The patch of target covered here is a mostly helical surface, with small hydrophobic side chains, a glycine-rich loop and a pair of aspartates along one edge. It belongs to a DnaB-like helicase N-terminal domain-containing protein from Bacillaceae, and the binder is a nanobody. Nothing here is measured in a lab: structures and outcomes alike are computed by a prediction model.

Target: MTSKLFNQEAEQAVLGAILVEGSLIHECTLLPMHFSPGSHQLIFQAMRGVGGSRQEVDIVSVTTKLGDLLGQVGGLNYLCDLADAVLTTANFTFYEQYILEAFRLRETRKIASNLAENPERFAVHYQDLTRIQEFMQKETRKSKDILVKIYEDMGRETDGLS

Starting nanobody: QVQLVESGGGSVQAGGSLRLSCAASGVVGEILAMGWFRQAPGKQREFVAAIRTKDSKTYYADSVKGRFTITRDNAKNTMYLQMDSLKPEDTAVYYCNAEVTDSGGDHEQYWGQGTQVTVSS

Here is the predicted structure of the unmutated complex.
């Protein structure tokens, strides 16, 4: 069963939790690229932008930051729906882990597909898989920065696979 | 086709008041939220205020809190923005926005053509 490649419920739970308790953006270990749909990536980027400017992260500040992109993410109503679905923020770290696991599976599939097309590059792709696995298990800020860098390098080599 | 028509713009002295209206027509599904954005010359469009249909919750940009009031008349699919204590920095084109469901349940965003508000010193 491949249902774990995409976890919309976990993504909605994390985004909603941040809208209800804006300080969570500063504790959040995720990057925009960990989110599956482009709309969730845009919302999270806006949250980081607001938080990075030391503004309170809430529905109003995120709506303002999104500006003309607001329609692409489902409008103010979708942001409100995300916040309304939150009963508690206590499970935030569990939802983060579910998002990261789904992301790791999608990246493993992408690297495996590229390996199938370019078997002569096996050592490079195997090393990339190993780095992704180790980073996710350790969950440190430096390891997250390393993963982003690996991604940028692989993105240039694997753009044709998506 | 959903259409949004703004009215009520104009010129006023600082400290004055204006009331903007936005009438929605051609709605087949439901209006989920309505709001106002504004754009001053040379600036990006910015959020002003919104009202959500299902619970009537209102949202305001910090720059207008306490001075602007958004309301809605559900019977007429019309939204109003009462703008009090106007300042020169409120000068902008004000755009109505609505989020509407279509007959298939998809969410669509609609924009009005804008109405000019000018506040003189």
């Amino acid at each position: 069963m491949t249902s774990k490649l995409f976890n919309q419920e976990a993504e909605q739970a994390v985004l909603g939790a941040i809208l209800v308790e804006g300080s969570l953006i500063h504790e959040c270990t995720l990057l925009p690229m960990h989110f599956s749909p482009g709309s969730h990536q845009l919302i999270f980027q806006a949250m980081r932008g607001v938080g990075g400017s030391r503004q309170e992260v809430d529905i109003v500040s995120v709506t303002t930051k999104l500006g003309d992109l607001l329609g692409q993410v489902g409008g103010l109503n979708y942001l409100c729906d995300l916040a309304d679905a939150v009963l508690t923020t206590a499970n935030f770290t569990f939802y983060e882990q579910y998002i990261l696991e789904a992301f790791r599976l999608r990246e493993t599939r992408k690297i495996a597909s590229n390996l199938a097309e370019n078997p002569e590059r096996f050592a490079v792709h195997y090393q990339d898989l190993t780095r992704i696995q180790e980073f996710m298990q350790k969950e440190t800020r430096k390891s997250k920065d390393i993963l982003v860098k690996i991604y940028e390098d692989m993105g240039r080599e694997t753009d044709g696979l998506s | 086709q959903v259409q949004l028509v703004e009215s009520g713009g104009g010129s006023v002295q600082a400290g004055g008041s204006l009331r903007l209206s936005c009438a929605a027509s051609g709605v087949v599904g439901e209006i989920l939220a309505m709001g106002w954005f504004r754009q001053a010359p040379g600036k990006q469009r910015e959020f002003v205020a919104a009202i959500r249909t299902k619970d009537s919750k209102t949202y305001y940009a910090d720059s207008v809190k306490g001075r602007f009031t958004i309301t809605r008349d559900n019977a007429k699919n019309t939204m109003y923005l009462q703008m009090d204590s106007l300042k020169p920095e409120d000068t902008a084109v004000y755009y109505c926005n609505a989020e509407v469901t279509d007959s298939g349940g998809d969410h669509e965003q609609y924009w009005g053509q804008g109405t000019q508000v000018t506040v003189s010193s």

Residues are numbered sequentially along each chain, not by an antibody scheme. Every swap is in the nanobody, and each variant is built on and compared with the reference, the best design so far.

Is binding diminished with alanine in place of Arg52 and leucine in place of Gln109? Arg52, in CDR2, hydrogen-bonds to the target's Asn77, lies against Cys80 and forms salt bridges with Asp81 and Asp84. Gln109, in CDR3, touches the target's Gly71.

Prediction: Yes, sharply, and no reliable complex emerges. Losing the salt bridges is a plausible cause, though the two swaps cannot be separated.

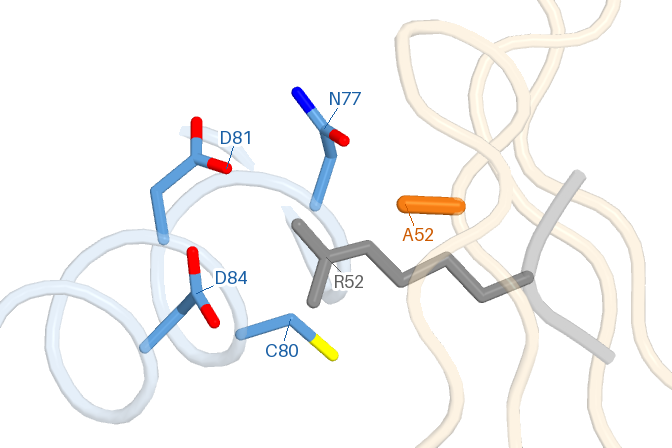
Alanine in place of Arg52 near the target's Asn77, Cys80, Asp81 and Asp84, with the old side chain gray, the new one orange and target residues blue. Throughout, dashed lines are the polar contacts of just the one model drawn; the text counts only contacts that most of the models share.

What happens to affinity with threonine in place of Val28 and serine in place of Gly105? Neither original residue, in CDR1 and CDR3 respectively, keeps steady contact with the target.

Prediction: Affinity rises, and this variant becomes the reference. The new residues make no steady contact either. The nanobody's Glu99 now touches the target's Gly75, but the contacts do little to explain the gain.

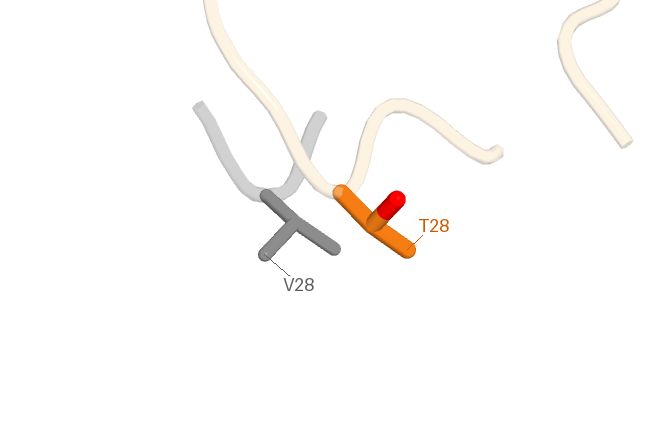
Threonine in place of Val28, with no target residue close enough to draw.

How does tyrosine in place of Leu32, with asparagine in place of Glu99, stack up against the reference? Leu32, in CDR1, rests on the target's Asn77. Glu99, in CDR3, touches Gly75 and Asn77 and hydrogen-bonds to the latter's backbone.

Prediction: Far behind, with no convincing placement on the target. The shorter, neutral asparagine may miss the backbone bond, or the tyrosine may crowd its surroundings.

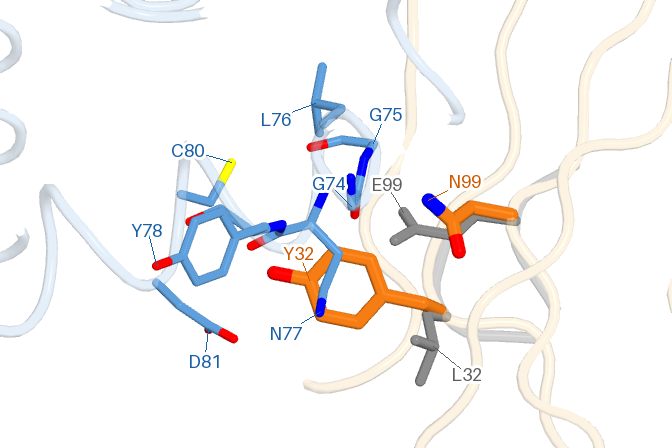
Asparagine in place of Glu99 and tyrosine in place of Leu32, overlaid on the earlier pose near target residues Gly74 to Tyr78, Cys80 and Asp81.

Does methionine in place of Arg52 diminish binding? In the reference, the arginine lies along the target's Asn77 and Cys80 and pairs with both aspartates.

Prediction: Yes, it does. Methionine packs against the target's Leu76, Asn77 and Cys80, but the salt bridges go. The nanobody's Lys54 also loses its bridge to Asp81, and its Phe47 loses contact with Leu76. A long, greasy chain seems to replace arginine's packing but not its charge.

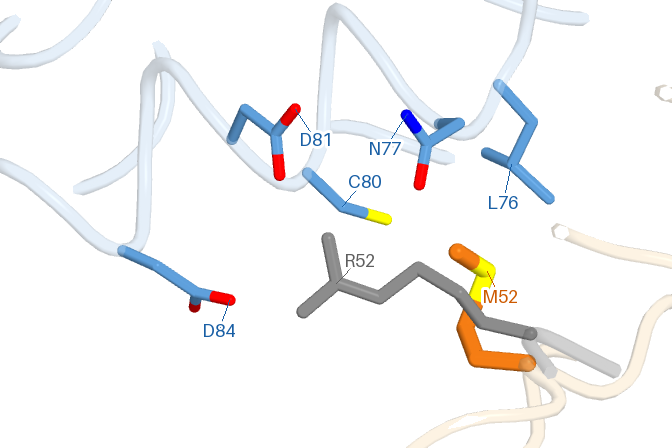
Methionine in place of Arg52 beside the target's Leu76, Asn77, Cys80, Asp81 and Asp84.

What becomes of affinity with glycine in place of Lys54 and glutamate in place of Tyr59? Both sit in CDR2, where Lys54 pairs with the target's Asp81 and Tyr59 covers its Ile59, Leu76 and Cys80.

Prediction: Affinity falls steeply, leaving no trustworthy pose. One swap removes a salt bridge and the other puts a charge against hydrophobic residues, so either could be responsible.

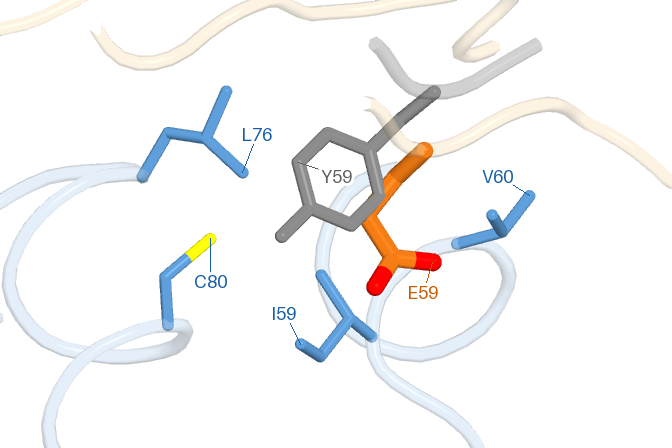
Glutamate in place of Tyr59 near the target's Ile59, Val60, Leu76 and Cys80.

Where does a variant with tyrosine in place of Arg52 and glutamate in place of Gln109 stand? The arginine bridges the target's two aspartates, and the glutamine touches its Gly71.

Prediction: Far behind the reference, without a dependable complex. Tyrosine offers the aspartates no positive charge, which may be enough, although the glutamate could contribute.

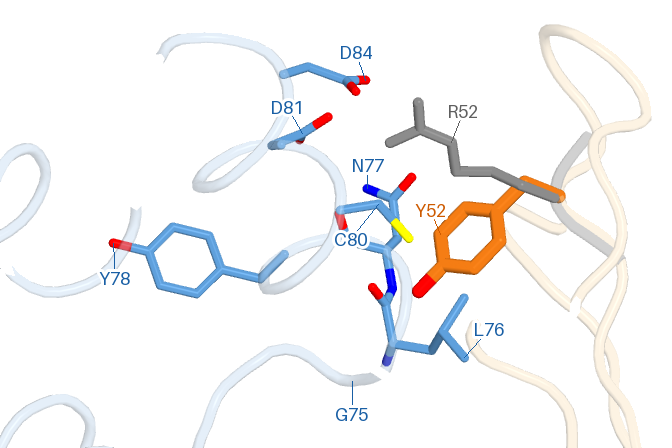
Tyrosine in place of Arg52, overlaid on the earlier pose near target residues Gly75 to Tyr78, Cys80, Asp81 and Asp84.

Is binding diminished by glutamine in place of Glu99 alone? The glutamate touches the target's Gly75 and Asn77, with a hydrogen bond to the Asn77 backbone.

Prediction: Yes, greatly. Glutamine still hydrogen-bonds to the target's backbone, at Gly74 and Asn77, while the nanobody's Phe47 loses Leu76. The two side chains are nearly the same size, so charge is the likely difference. A carboxylate suits the exposed backbone NH groups where a helix begins, as one appears to here.

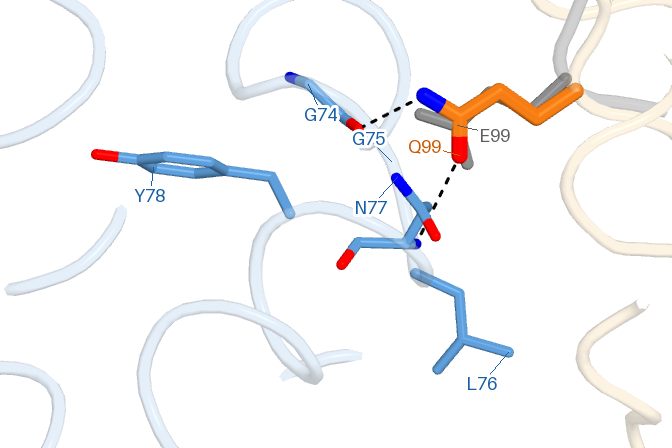
Glutamine in place of Glu99 beside target residues Gly74 to Tyr78.

What happens to affinity with leucine in place of Thr53 and phenylalanine in place of His107? Thr53, in CDR2, has no steady target contact, and His107, in CDR3, only grazes the target's Gly74.

Prediction: Affinity rises, and both swaps join the reference. Phenylalanine lies across the target's Gly71, Gly74 and Gly75, while the leucine makes no steady contact. In the nanobody's framework, Phe37 lets go of the target's Thr63 and Leu70, and Arg45 loses a salt bridge to Asp68. Glycines leave backbone open to a flat ring, which may explain the gain, though neither swap is tested alone.

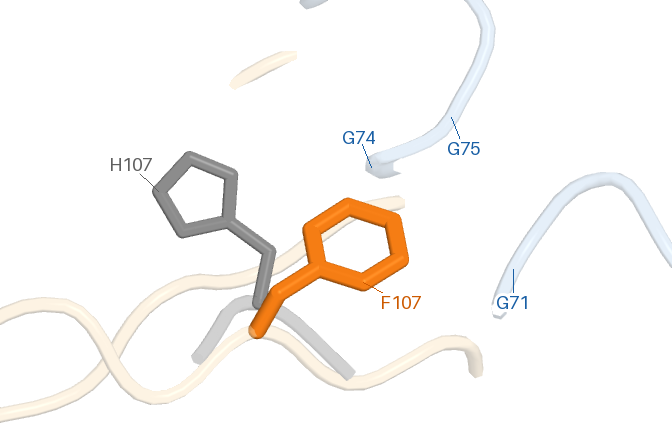
Phenylalanine in place of His107 beside the target's Gly71, Gly74 and Gly75.

How does serine in place of Arg52 compare with this reference? The arginine engages the target's Asn77, Cys80, Asp81 and Asp84.

Prediction: Far behind, with no credible binding pose. This lone swap shows how much the model relies on the position. Serine lacks both charge and reach, probably why it costs more than methionine does.

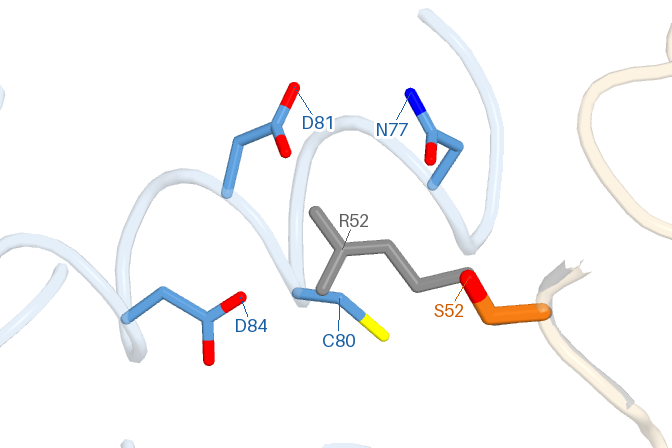
Serine in place of Arg52, overlaid on the earlier pose near the target's Asn77, Cys80, Asp81 and Asp84.

Is binding weakened with asparagine in place of Arg52 and tyrosine in place of Phe107? The arginine holds the target's aspartate pair, and the phenylalanine covers its three glycines.

Prediction: Yes, severely, and the model cannot place the nanobody with confidence. Losing arginine could account for this by itself, so we learn little about tyrosine's extra hydroxyl.

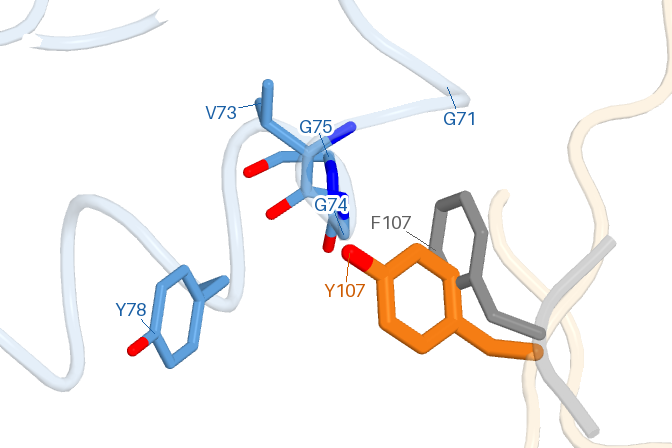
Tyrosine in place of Phe107, overlaid on the earlier pose near the target's Gly71, Val73, Gly74, Gly75 and Tyr78.

How does affinity respond to leucine in place of Tyr59 and isoleucine in place of Glu99? Tyr59 contacts the target's Ile59, Val60, Leu76 and Cys80. Glu99 touches its Gly75 and Leu76 and now hydrogen-bonds to the backbone of both Leu76 and Asn77.

Prediction: Affinity falls a long way, and no reliable pose remains. Isoleucine's side chain cannot form those hydrogen bonds, making it the likelier cause, but leucine's share is unknown.

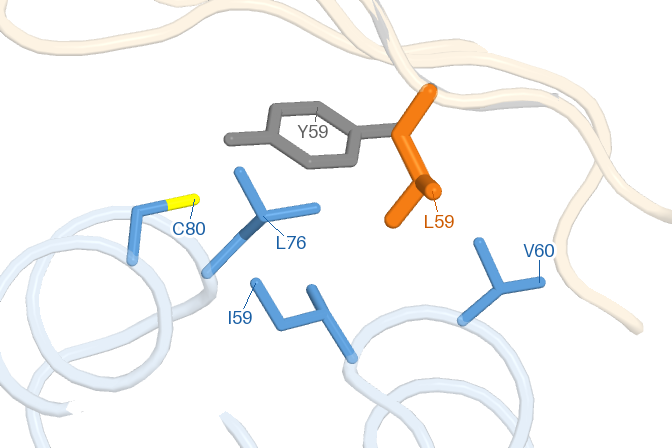
Leucine in place of Tyr59, overlaid on the earlier pose near the target's Ile59, Val60, Leu76 and Cys80.

How does tyrosine in place of Leu32 stack up when paired with isoleucine in place of Phe107? Leu32 touches the target's Asn77, and Phe107 lies on its glycines.

Prediction: Far behind the reference. Tyrosine keeps the Asn77 contact and the nanobody's Phe37 regains the target's Thr63, but isoleucine only brushes Gly71, Gly74 and Asn77. A branched chain may cover this surface less well than a ring, though tyrosine appears in two poor variants and could also be at fault.

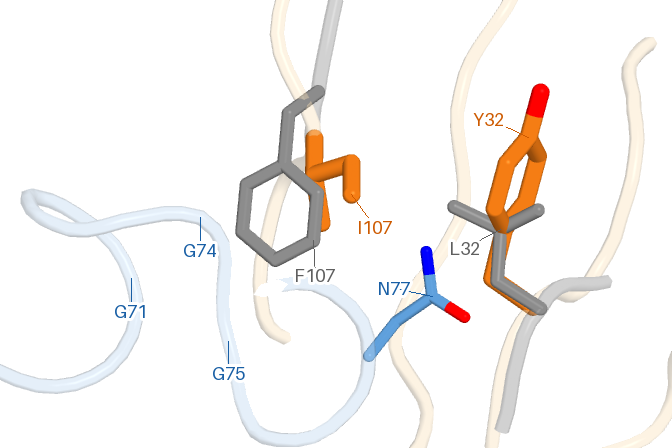
Isoleucine in place of Phe107 and tyrosine in place of Leu32, with the target's Gly71, Gly74, Gly75 and Asn77.

Is binding diminished with valine in place of Ala33? This CDR1 alanine makes no steady contact with the target.

Prediction: No, it is enhanced, and the valine is carried forward. It reaches the target's Leu76 and Asn77, although the nanobody's Phe47 loses Val60. The two extra methyl groups probably fill a small gap.

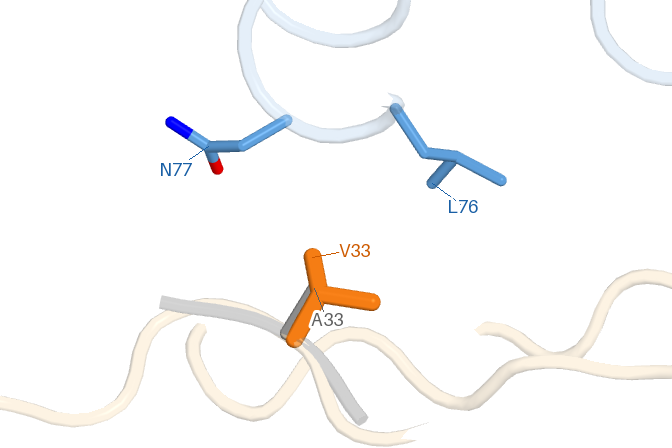
Valine in place of Ala33 beside the target's Leu76 and Asn77.

What happens to affinity with isoleucine in place of Tyr59? The ring spans the target's Ile59, Val60, Leu76 and Cys80.

Prediction: Affinity holds about steady, so the reference stays. The new isoleucine touches only the target's Leu76, and the nanobody's Arg52 loses its hydrogen bond to Asn77. However, framework Phe37 picks up the target's Thr63, while Phe47 gains Val60 and a backbone hydrogen bond to Thr64. These contacts may compensate, suggesting that the ring is dispensable.

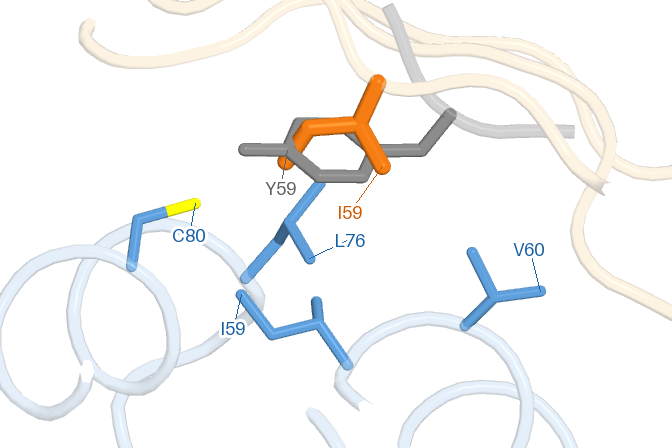
Isoleucine in place of the nanobody's Tyr59 near the target's Ile59, Val60, Leu76 and Cys80.

How does serine in place of Glu99, with glutamine in place of Phe107, measure up? The glutamate bonds to the target's backbone at Leu76 and Asn77, and the ring covers the neighbouring glycines.

Prediction: Far behind the reference, with no convincing complex. Removing both the carboxylate and the ring probably undoes much of CDR3's hold, though their shares cannot be told apart.

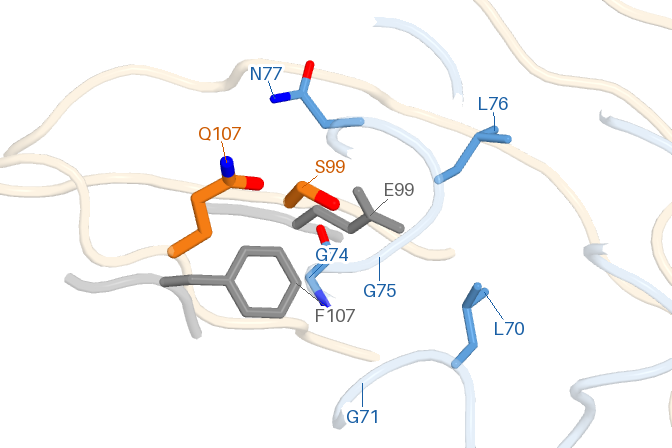
Serine in place of Glu99 and glutamine in place of Phe107 near the target's Leu70, Gly71 and Gly74 to Asn77.

The best design overall carries Thr28, Val33, Leu53, Ser105 and Phe107. It is predicted to bind far better than the starting nanobody, with a confidently modelled interface.

Final nanobody: QVQLVESGGGSVQAGGSLRLSCAASGVTGEILVMGWFRQAPGKQREFVAAIRLKDSKTYYADSVKGRFTITRDNAKNTMYLQMDSLKPEDTAVYYCNAEVTDSGSDFEQYWGQGTQVTVSS

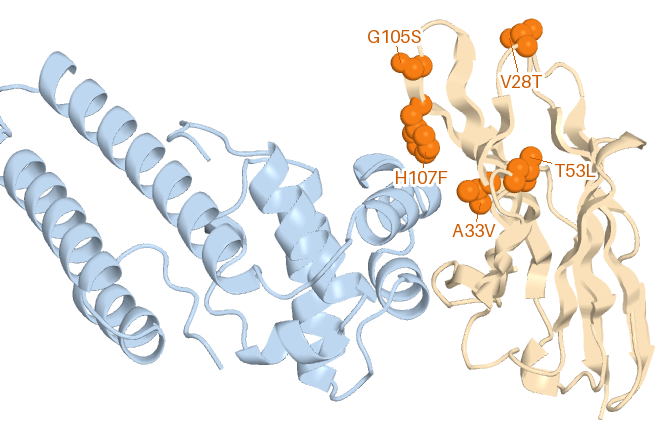
The final complex, with the target pale blue, the nanobody pale orange and side chains that differ from the start as orange spheres.

Against this target, the predictions favor two charged anchors on the nanobody: arginine at 52, reaching the target's Asp81 and Asp84, and glutamate at 99, bonding to the backbone of its Leu76 and Asn77. Around them, they favor hydrophobic packing. Valine at 33 fits against the target's Leu76 and Asn77, tyrosine or isoleucine serves at 59, and a flat phenylalanine at 107 appears to suit the glycines, though it is never tested alone.

The main thing to avoid is neutralizing either anchor, even with a side chain of similar length. On weaker evidence from paired swaps, the predictions also discourage tyrosine at 32, an acid at 59 and giving up the ring at 107.